Swapping residues in a minibinder against the Lon protease 2 N-terminal domain

A phenylalanine, the only one in the binding site, sits on a helix of the target, the Lon N-terminal domain of Lon protease 2 from Syntrophobacter fumaroxidans. The site also takes in a neighboring loop and strands that mix hydrophobic and polar side chains. All structures and effects on binding described here were computed, so they are plausible guesses and not measurements.

Target sequence: LRILPLRNMVLYPDLVLPLHVTRAGYRRLADEVYRENGLLAVVAQRNEEAEEASPADIYQVGTVGSIIKLLKQADGTYQIIVGASEKVRLRNISQAGDYLEAEVEAVPEDRSTSPEIEALALNLRMGFQKFVSLASLPLDLANFALNAERPMQLVYAVASHLALSVVERQSILEMPETKAALEHVTFYMTRQL

Starting binder, a helical design of 71 residues: GEKEVKKLADYYATQAKEGLGLTDKQYEELRSELEDYIRENPEEVAKNGNFSFFTLALLPKIEKIIEDGNQ

Structure prediction before any mutation:
Amino acid sequence: LRILPLRNMVLYPDLVLPLHVTRAGYRRLADEVYRENGLLAVVAQRNEEAEEASPADIYQVGTVGSIIKLLKQADGTYQIIVGASEKVRLRNISQAGDYLEAEVEAVPEDRSTSPEIEALALNLRMGFQKFVSLASLPLDLANFALNAERPMQLVYAVASHLALSVVERQSILEMPETKAALEHVTFYMTRQL
Amino acid sequence: GEKEVKKLADYYATQAKEGLGLTDKQYEELRSELEDYIRENPEEVAKNGNFSFFTLALLPKIEKIIEDGNQ
Repeated sequence: LRILPLRNMVLYPDLVLPLHVTRAGYRRLADEVYRENGLLAVVAQRNEEAEEASPADIYQVGTVGSIIKLLKQADGTYQIIVGASEKVRLRNISQAGDYLEAEVEAVPEDRSTSPEIEALALNLRMGFQKFVSLASLPLDLANFALNAERPMQLVYAVASHLALSVVERQSILEMPETKAALEHVTFYMTRQL
Repeated sequence: GEKEVKKLADYYATQAKEGLGLTDKQYEELRSELEDYIRENPEEVAKNGNFSFFTLALLPKIEKIIEDGNQ
């Protein structure tokens, strides 16, 4: 798959992310993927200051997605809407001309459930409701958390509203287990209060 | 209330501006479209009004705002 590196962001499964694409190589990548109605791997960069990522500059866990819309600005840059589906691990990252490519291996979401996971999810929902109020965010944001069906959807939804570094956002994406993910995002949310 | 409508619209529009690199004018237009959407669709917004939802729901208007800026 073609790799679209992100400098300051992590794309979580099942979310939509609007992106501004400025580099010519990444614009060409976007054109190719959109024309083909194809898939791409979206992966964070380790170095936020690099305009162009080398194989060593990107994380090895990201998301598979598609370009829902591609819009060209007057200045020649692109605005794209990317929709993520599943978490993937990258294998054999290599330079393919103007951008990186890799093989991808699906990382299944942990969908296990237990009374402990349900309790942690409830605690996160209630804590986020309080967080929204205390942080002076729009109150409707808490309603979205209450409507998340799966605990991992709740994790990603809450994480997207927190002030996290790329490293911290990436660590949440890399969590293999629902319990650990719920505990981690709860810790970050509480710290930010 | 009207205060919450504006707050939610500003929250999403600010994030969209950052993600898409919108100009101040494009941001103001998007914020106004969001306010109208929220007023007109209160139940849908209360149930589903997350960032991904707004991005998809407003996509035709985002397209128009960007295209109008390309003159």

Each step made one or two swaps in the baseline, the best design up to that point. Target residues are marked as such, and all others belong to the binder.

The first step was K17Q+N70D. K17, in helix 1, had no steady contact, while N70, in helix 4, hydrogen-bonded to the backbone of target K72 and A74 and lay against target Q73 and A74. Predicted target engagement was comparable to the baseline, which was kept. D70 only grazed those residues, so the hydrogen bonds seemed dispensable in this pairing, perhaps offset by new contacts from L8 and Y12.

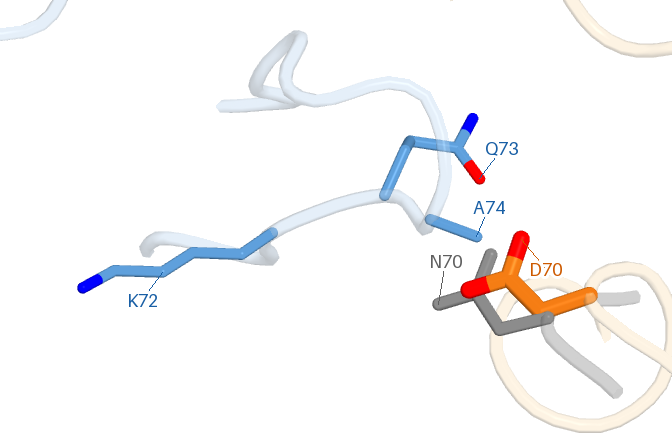
N70D beside target K72, Q73 and A74, with the old side chain in gray, the new one in orange and target residues in blue. Throughout, dashed lines are the polar contacts of just the one model drawn; only those that persist from model to model count as bonds in the text.

E4W+L8Y changed helix 1, where E4 touched target L139 and hydrogen-bonded to its backbone, and L8 rested on target P138 and D140. The modelled binder was a large regression from the baseline. Y8 kept the leucine's partners, but W4 traded the hydrogen bond for contact with target D140, and both K7 and Y11 lost some packing. Two bulky rings may have unsettled the helix, though neither could be blamed alone.

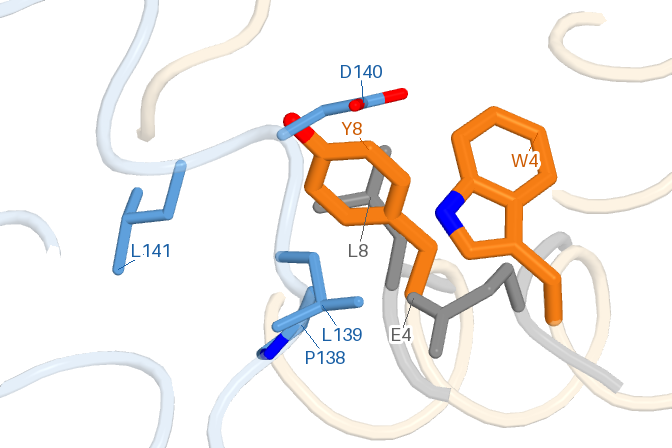
E4W+L8Y with target P138, L139, D140 and L141.

E63W+I66W altered helix 4. E63 formed a salt bridge with target K69 and touched target L71, while I66 lay against target L71 and Q79. The predicted effect on binding, judged against the baseline, was a large reduction. Neither tryptophan could be placed reliably. Tryptophan cannot form a salt bridge, and two of them may have crowded the strands, but the uncertain structure left this a guess.

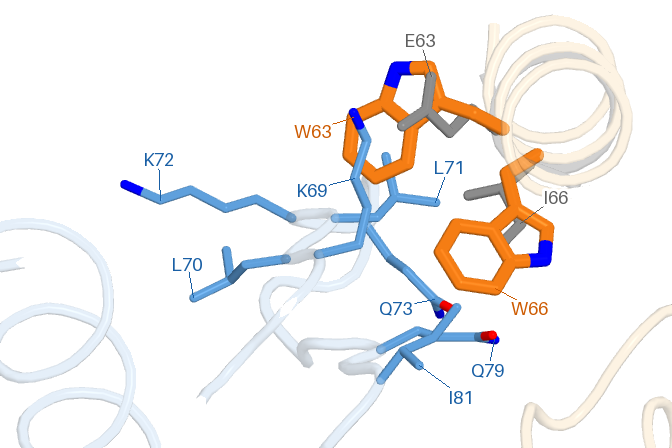
E63W+I66W with target residues including K69, L71 and Q79.

G21Y+G49M replaced two loop glycines. G21 brushed target H20 and Q79, and G49 brushed target F144. Computed engagement was greatly reduced relative to the baseline. Y21 met target H20 and M49 met target D140, but the hydrogen bond from the K47 backbone to target N147 disappeared, along with some packing by L8 and L56. Glycine allows turns that other residues resist, so one or both loops may have been strained.

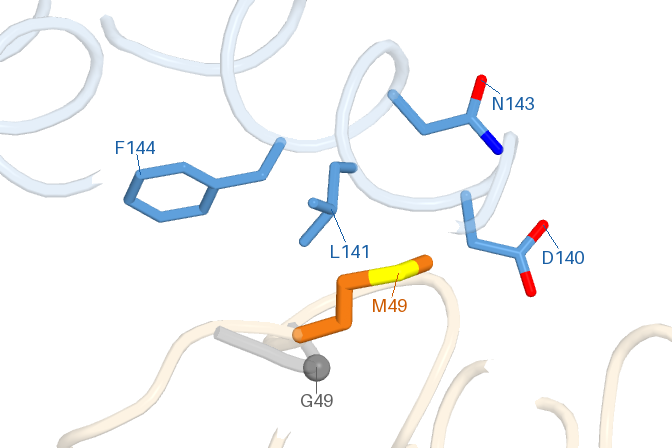
G49M with target D140, L141, N143 and F144.

Y37F removed a hydroxyl from a helix 2 residue with no lasting target contact. In the prediction, this was a regression from the baseline. F37 also stayed off the target, yet the K47 hydrogen bond was lost, as was some packing by L56 and I66. The effect was presumably indirect, with the tyrosine helping to hold the binder's helices in position.

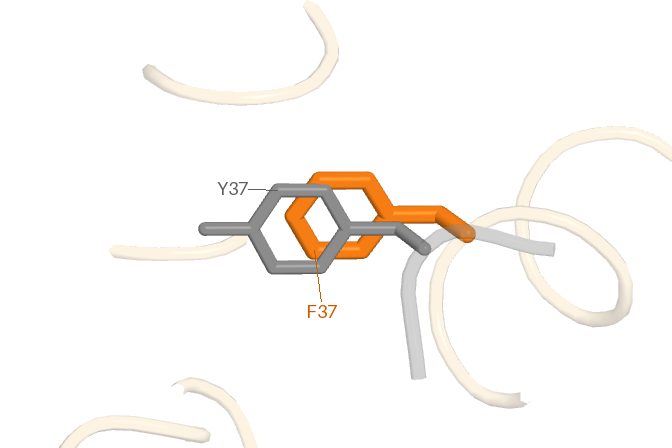
Y37F, with no target residue close enough to draw.

G49P put proline in place of the loop glycine that skimmed target F144. The expected effect on binding was neutral, and the baseline stood. P49 settled against target D140, L141 and F144. The position therefore did not seem to require glycine, although the added contact brought no evident benefit.

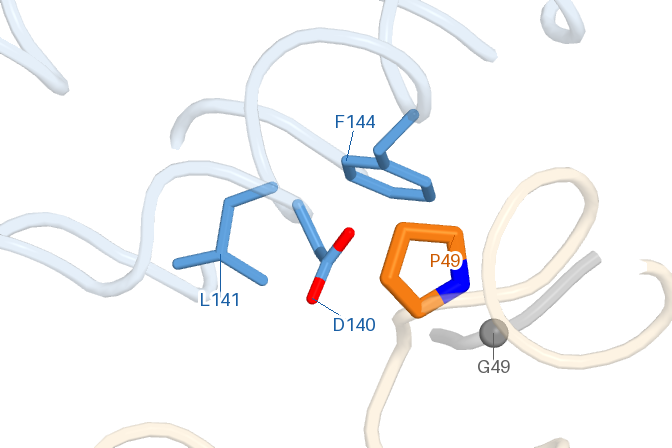
G49P with target D140, L141 and F144.

S52F enlarged a helix 4 serine that touched target V16 and hydrogen-bonded to its backbone. Predicted engagement was reduced relative to the baseline. F52 still touched that valine but could not make the bond. L56 lost contact with the same residue, and K7 lost its hydrogen bond to the backbone of target S136. A small hydroxyl-bearing side chain probably suited this stretch of strand backbone better than a ring.

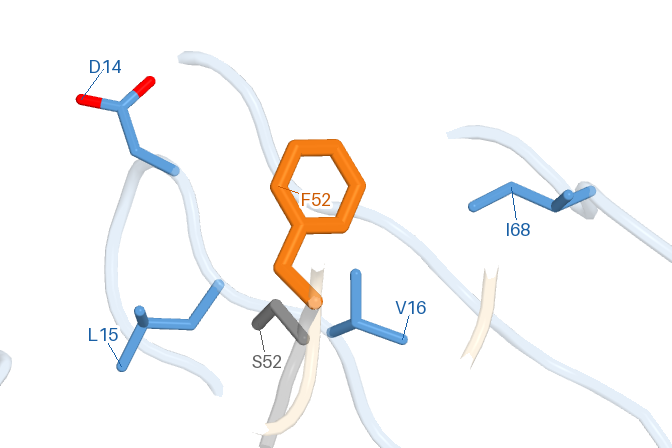
S52F with target D14, L15, V16 and I68.

K3E+L59I reversed a helix 1 charge that had no steady target partner and reshaped a helix 4 leucine resting on target K69. The modelled binder was an improvement on the baseline, and both swaps were carried forward. E3 stayed clear of the target, while I59 reached target I81 as well as K69. Isoleucine branches closer to the backbone and may have fitted the strand surface better, though the charge change could also have contributed.

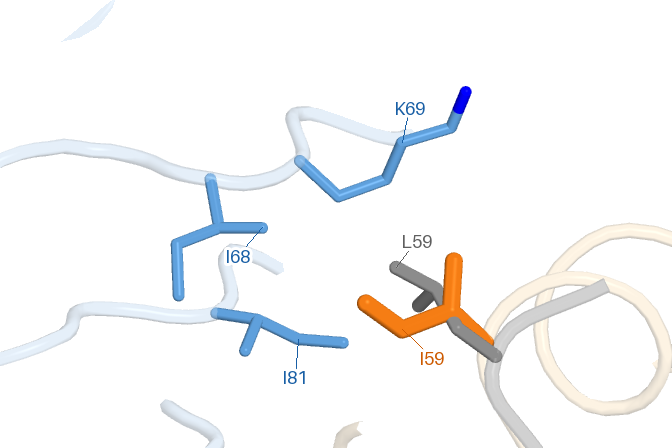
L59I with target I68, K69 and I81.

E33Y changed a helix 2 glutamate that made no regular contact with the target. The predicted effect on binding, judged against the new baseline, was a slight reduction. Y33 made no steady contact either. Several contacts came and went elsewhere, without clearly explaining the result.

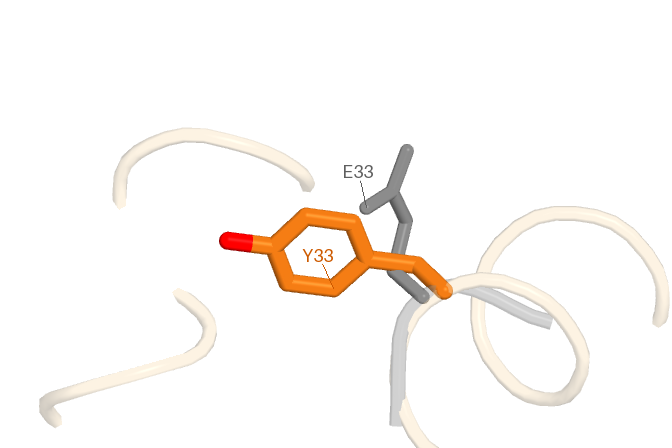
E33Y, with no target residue near enough to show.

G19Y+L20V changed adjacent residues in helix 1. G19 shared a backbone-to-backbone hydrogen bond with target H20, and L20 lay against target P18 and Q79, bonding to the latter through its own backbone. Computed engagement was reduced relative to the baseline. Y19 reached target M9, L17 and P18 but lost the backbone bond, while V20 kept the leucine's contacts and added target L19. The extra packing possibly failed to repay the lost bond, and valine's poor fit in helices may have mattered too.

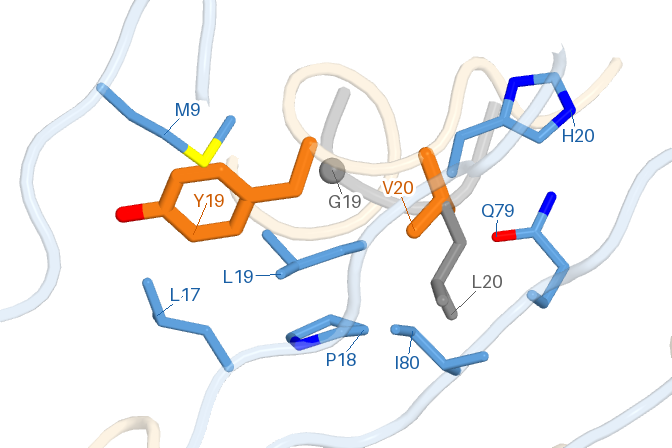
G19Y+L20V with target residues including M9, L17, P18, H20 and Q79.

L20Q made a polar residue of that same leucine, the one against target P18 and Q79. The result was a large predicted regression from the baseline. Q20 kept those partners, touched target L19 and even hydrogen-bonded to the backbone of target P18, but G19 lost its bond to target H20. Burying an amide means stripping water from it, and that cost, with the broken backbone pairing, probably outweighed the new bond.

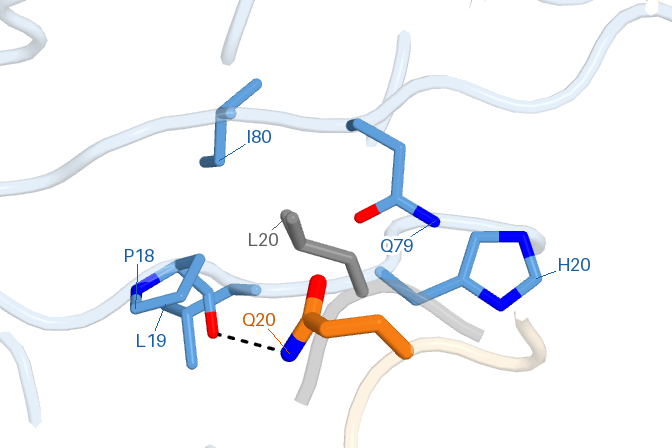
L20Q with target P18, L19, H20, Q79 and I80.

N70A shortened the asparagine that hydrogen-bonded to the backbone of target K72 and A74. The expected effect on binding, judged against the baseline, was a reduction. A70 retained only a contact with target A74. A methyl group offers neither polarity nor reach, and either shortfall could have been responsible.

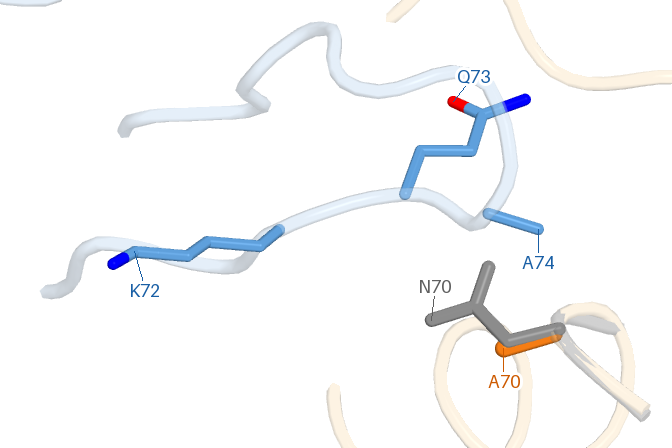
N70A with target K72, Q73 and A74.

N70M put a long nonpolar side chain in place of the same asparagine, beside target Q73 and A74. Modelled engagement was reduced relative to the baseline. M70 preserved the packing but made no hydrogen bonds. Since aspartate had been tolerated without those bonds in the first step, polarity at this position seemed to matter more than any particular bond.

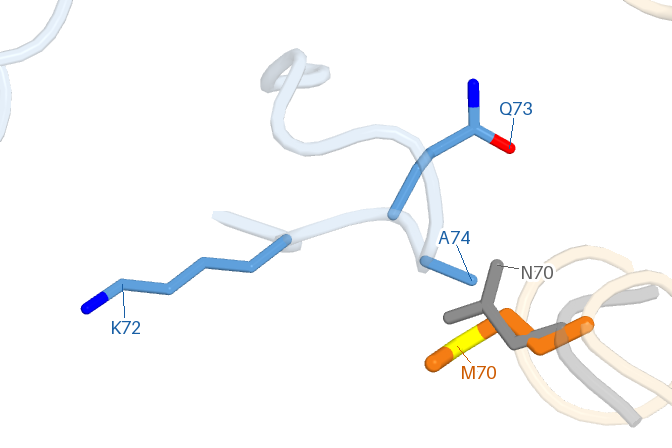
N70M with target K72, Q73 and A74.

N50S trimmed a loop asparagine that leaned on target F144. The binder was predicted to improve on the baseline, and the swap was carried forward. S50 scarcely reached the phenylalanine, a hydrogen bond from the A46 backbone to target N143 was lost, and E4 came near the like-charged target D140. These contacts did not explain the gain; serine may simply have suited the loop's shape.

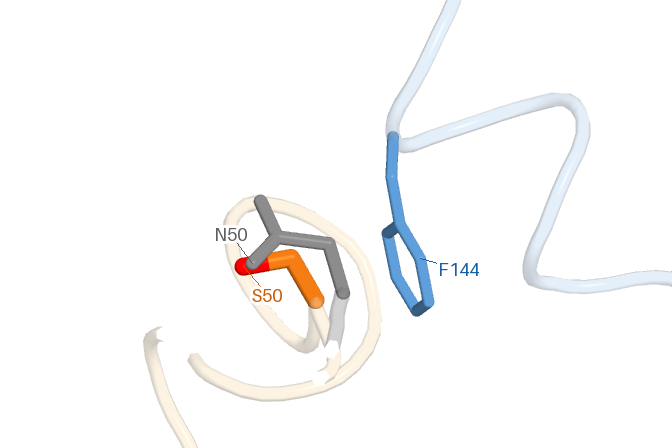
N50S with target F144.

G19N+N70D changed the glycine paired with target H20 and the asparagine bonded to target K72 and A74. The computed effect on binding was neutral, so neither swap was kept. N19 preserved the backbone pairing and touched target P18, while D70 held its packing and the bond to target A74. This fitted the idea that position 19 could accept a side chain if the pairing survived, and that position 70 favored polar residues.

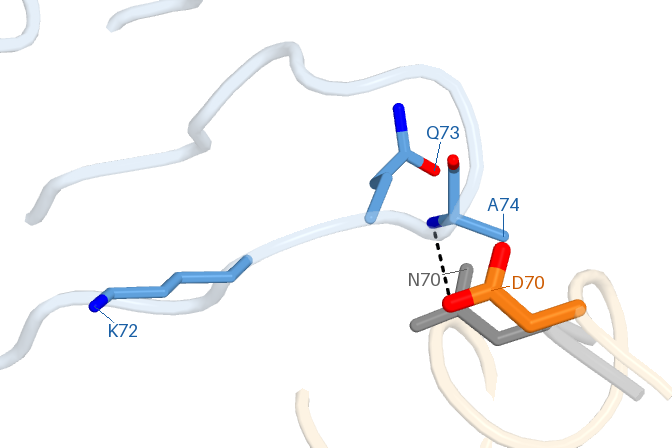
N70D with target K72, Q73 and A74.

E67L replaced a helix 4 glutamate that had no stable contact with the target. Predicted engagement was comparable to the baseline, which stayed in place. L67 found no partner either, which probably explained the indifference. E4 lost its hold on target L139 at no apparent cost.

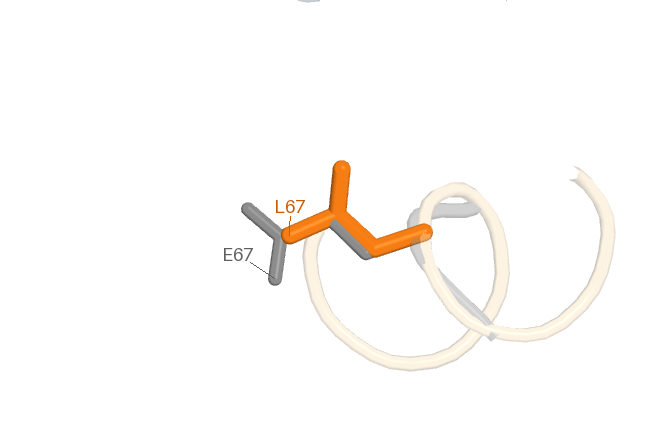
E67L, with no target residue within drawing range.

T55V+G69S made two changes in helix 4, where T55 sat against target V16 and I81 and G69 had no steady contact. The modelled binder was a slight improvement on the baseline, and both swaps were adopted. V55 kept the same partners, and S69 stayed off the target. Exchanging a hydroxyl for a methyl plausibly suited the two hydrophobic neighbors, while serine may have steadied the helix, but the two contributions were not separated.

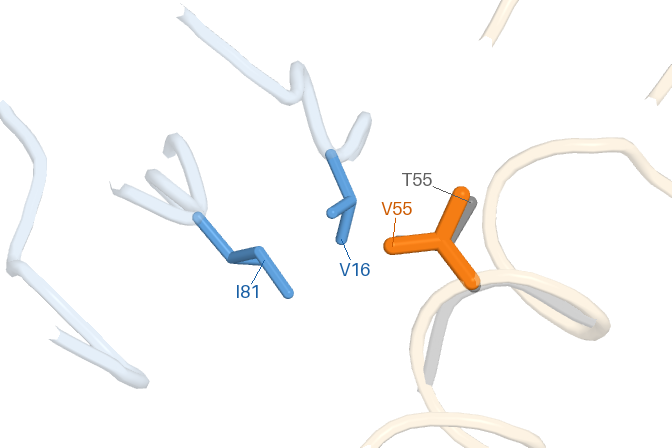
T55V with target V16 and I81.

I38M+S50D changed a helix 2 isoleucine without a regular target partner and the loop serine that grazed target F144. The predicted effect on binding, judged against the baseline, was neutral, and the swaps were dropped. M38 made no steady contact, and D50 only brushed target L15 and F144. Gains at L8 and V45 may have balanced losses at E4 and K7.

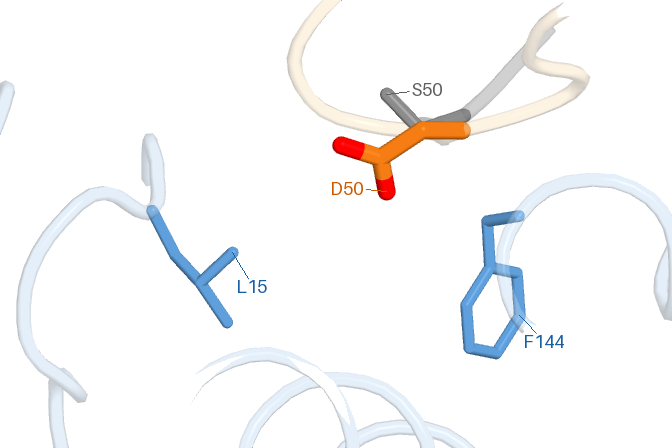
S50D with target L15 and F144.

The best design overall carried K3E+N50S+T55V+L59I+G69S. It was predicted to bind far better than the starting design, and its interface was modelled with confidence.

Final sequence: GEEEVKKLADYYATQAKEGLGLTDKQYEELRSELEDYIRENPEEVAKNGSFSFFVLALIPKIEKIIEDSNQ

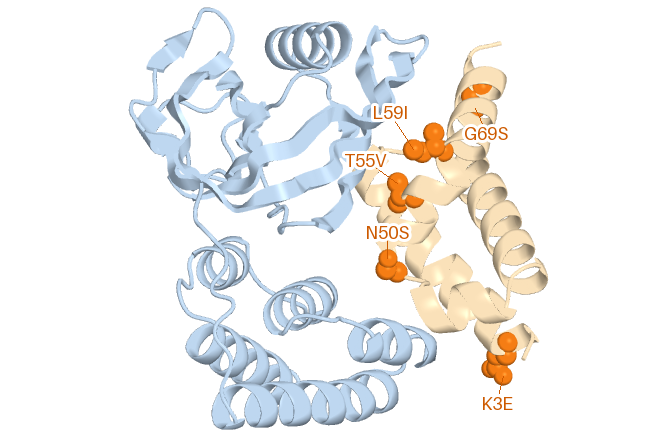
The whole final complex, with the target in pale blue, the binder in pale orange and side chains that differ from the start as orange spheres.

Taken together, the predictions favored a binder whose interface was carried by helices 1 and 4. In helix 1, E4, K7, L8, Y11 and Y12 covered the target from S136 to L141, with Y11 also bonding to target H161, although K7, Y11 and Y12 were never swapped. The favored designs kept glycine, or possibly asparagine, at position 19 to pair with the backbone of target H20, and a hydrophobic leucine at position 20 against target P18.

Along helix 4, the predictions favored a small hydrogen-bonding serine at position 52 and aliphatic side chains at 55, 56 and 59, facing target V16, I68, K69 and I81. They also favored keeping E63 opposite target K69, I66 against target L71, and a compact polar residue at position 70. Near target F144, serine at position 50 was enough, and extra packing earned nothing. The changes to avoid were large aromatics introduced at the interface, glutamine at position 20, nonpolar residues at position 70 and loss of the Y37 hydroxyl. Modest changes of shape that preserved the hydrogen bonds to the target's strands fared better than added bulk.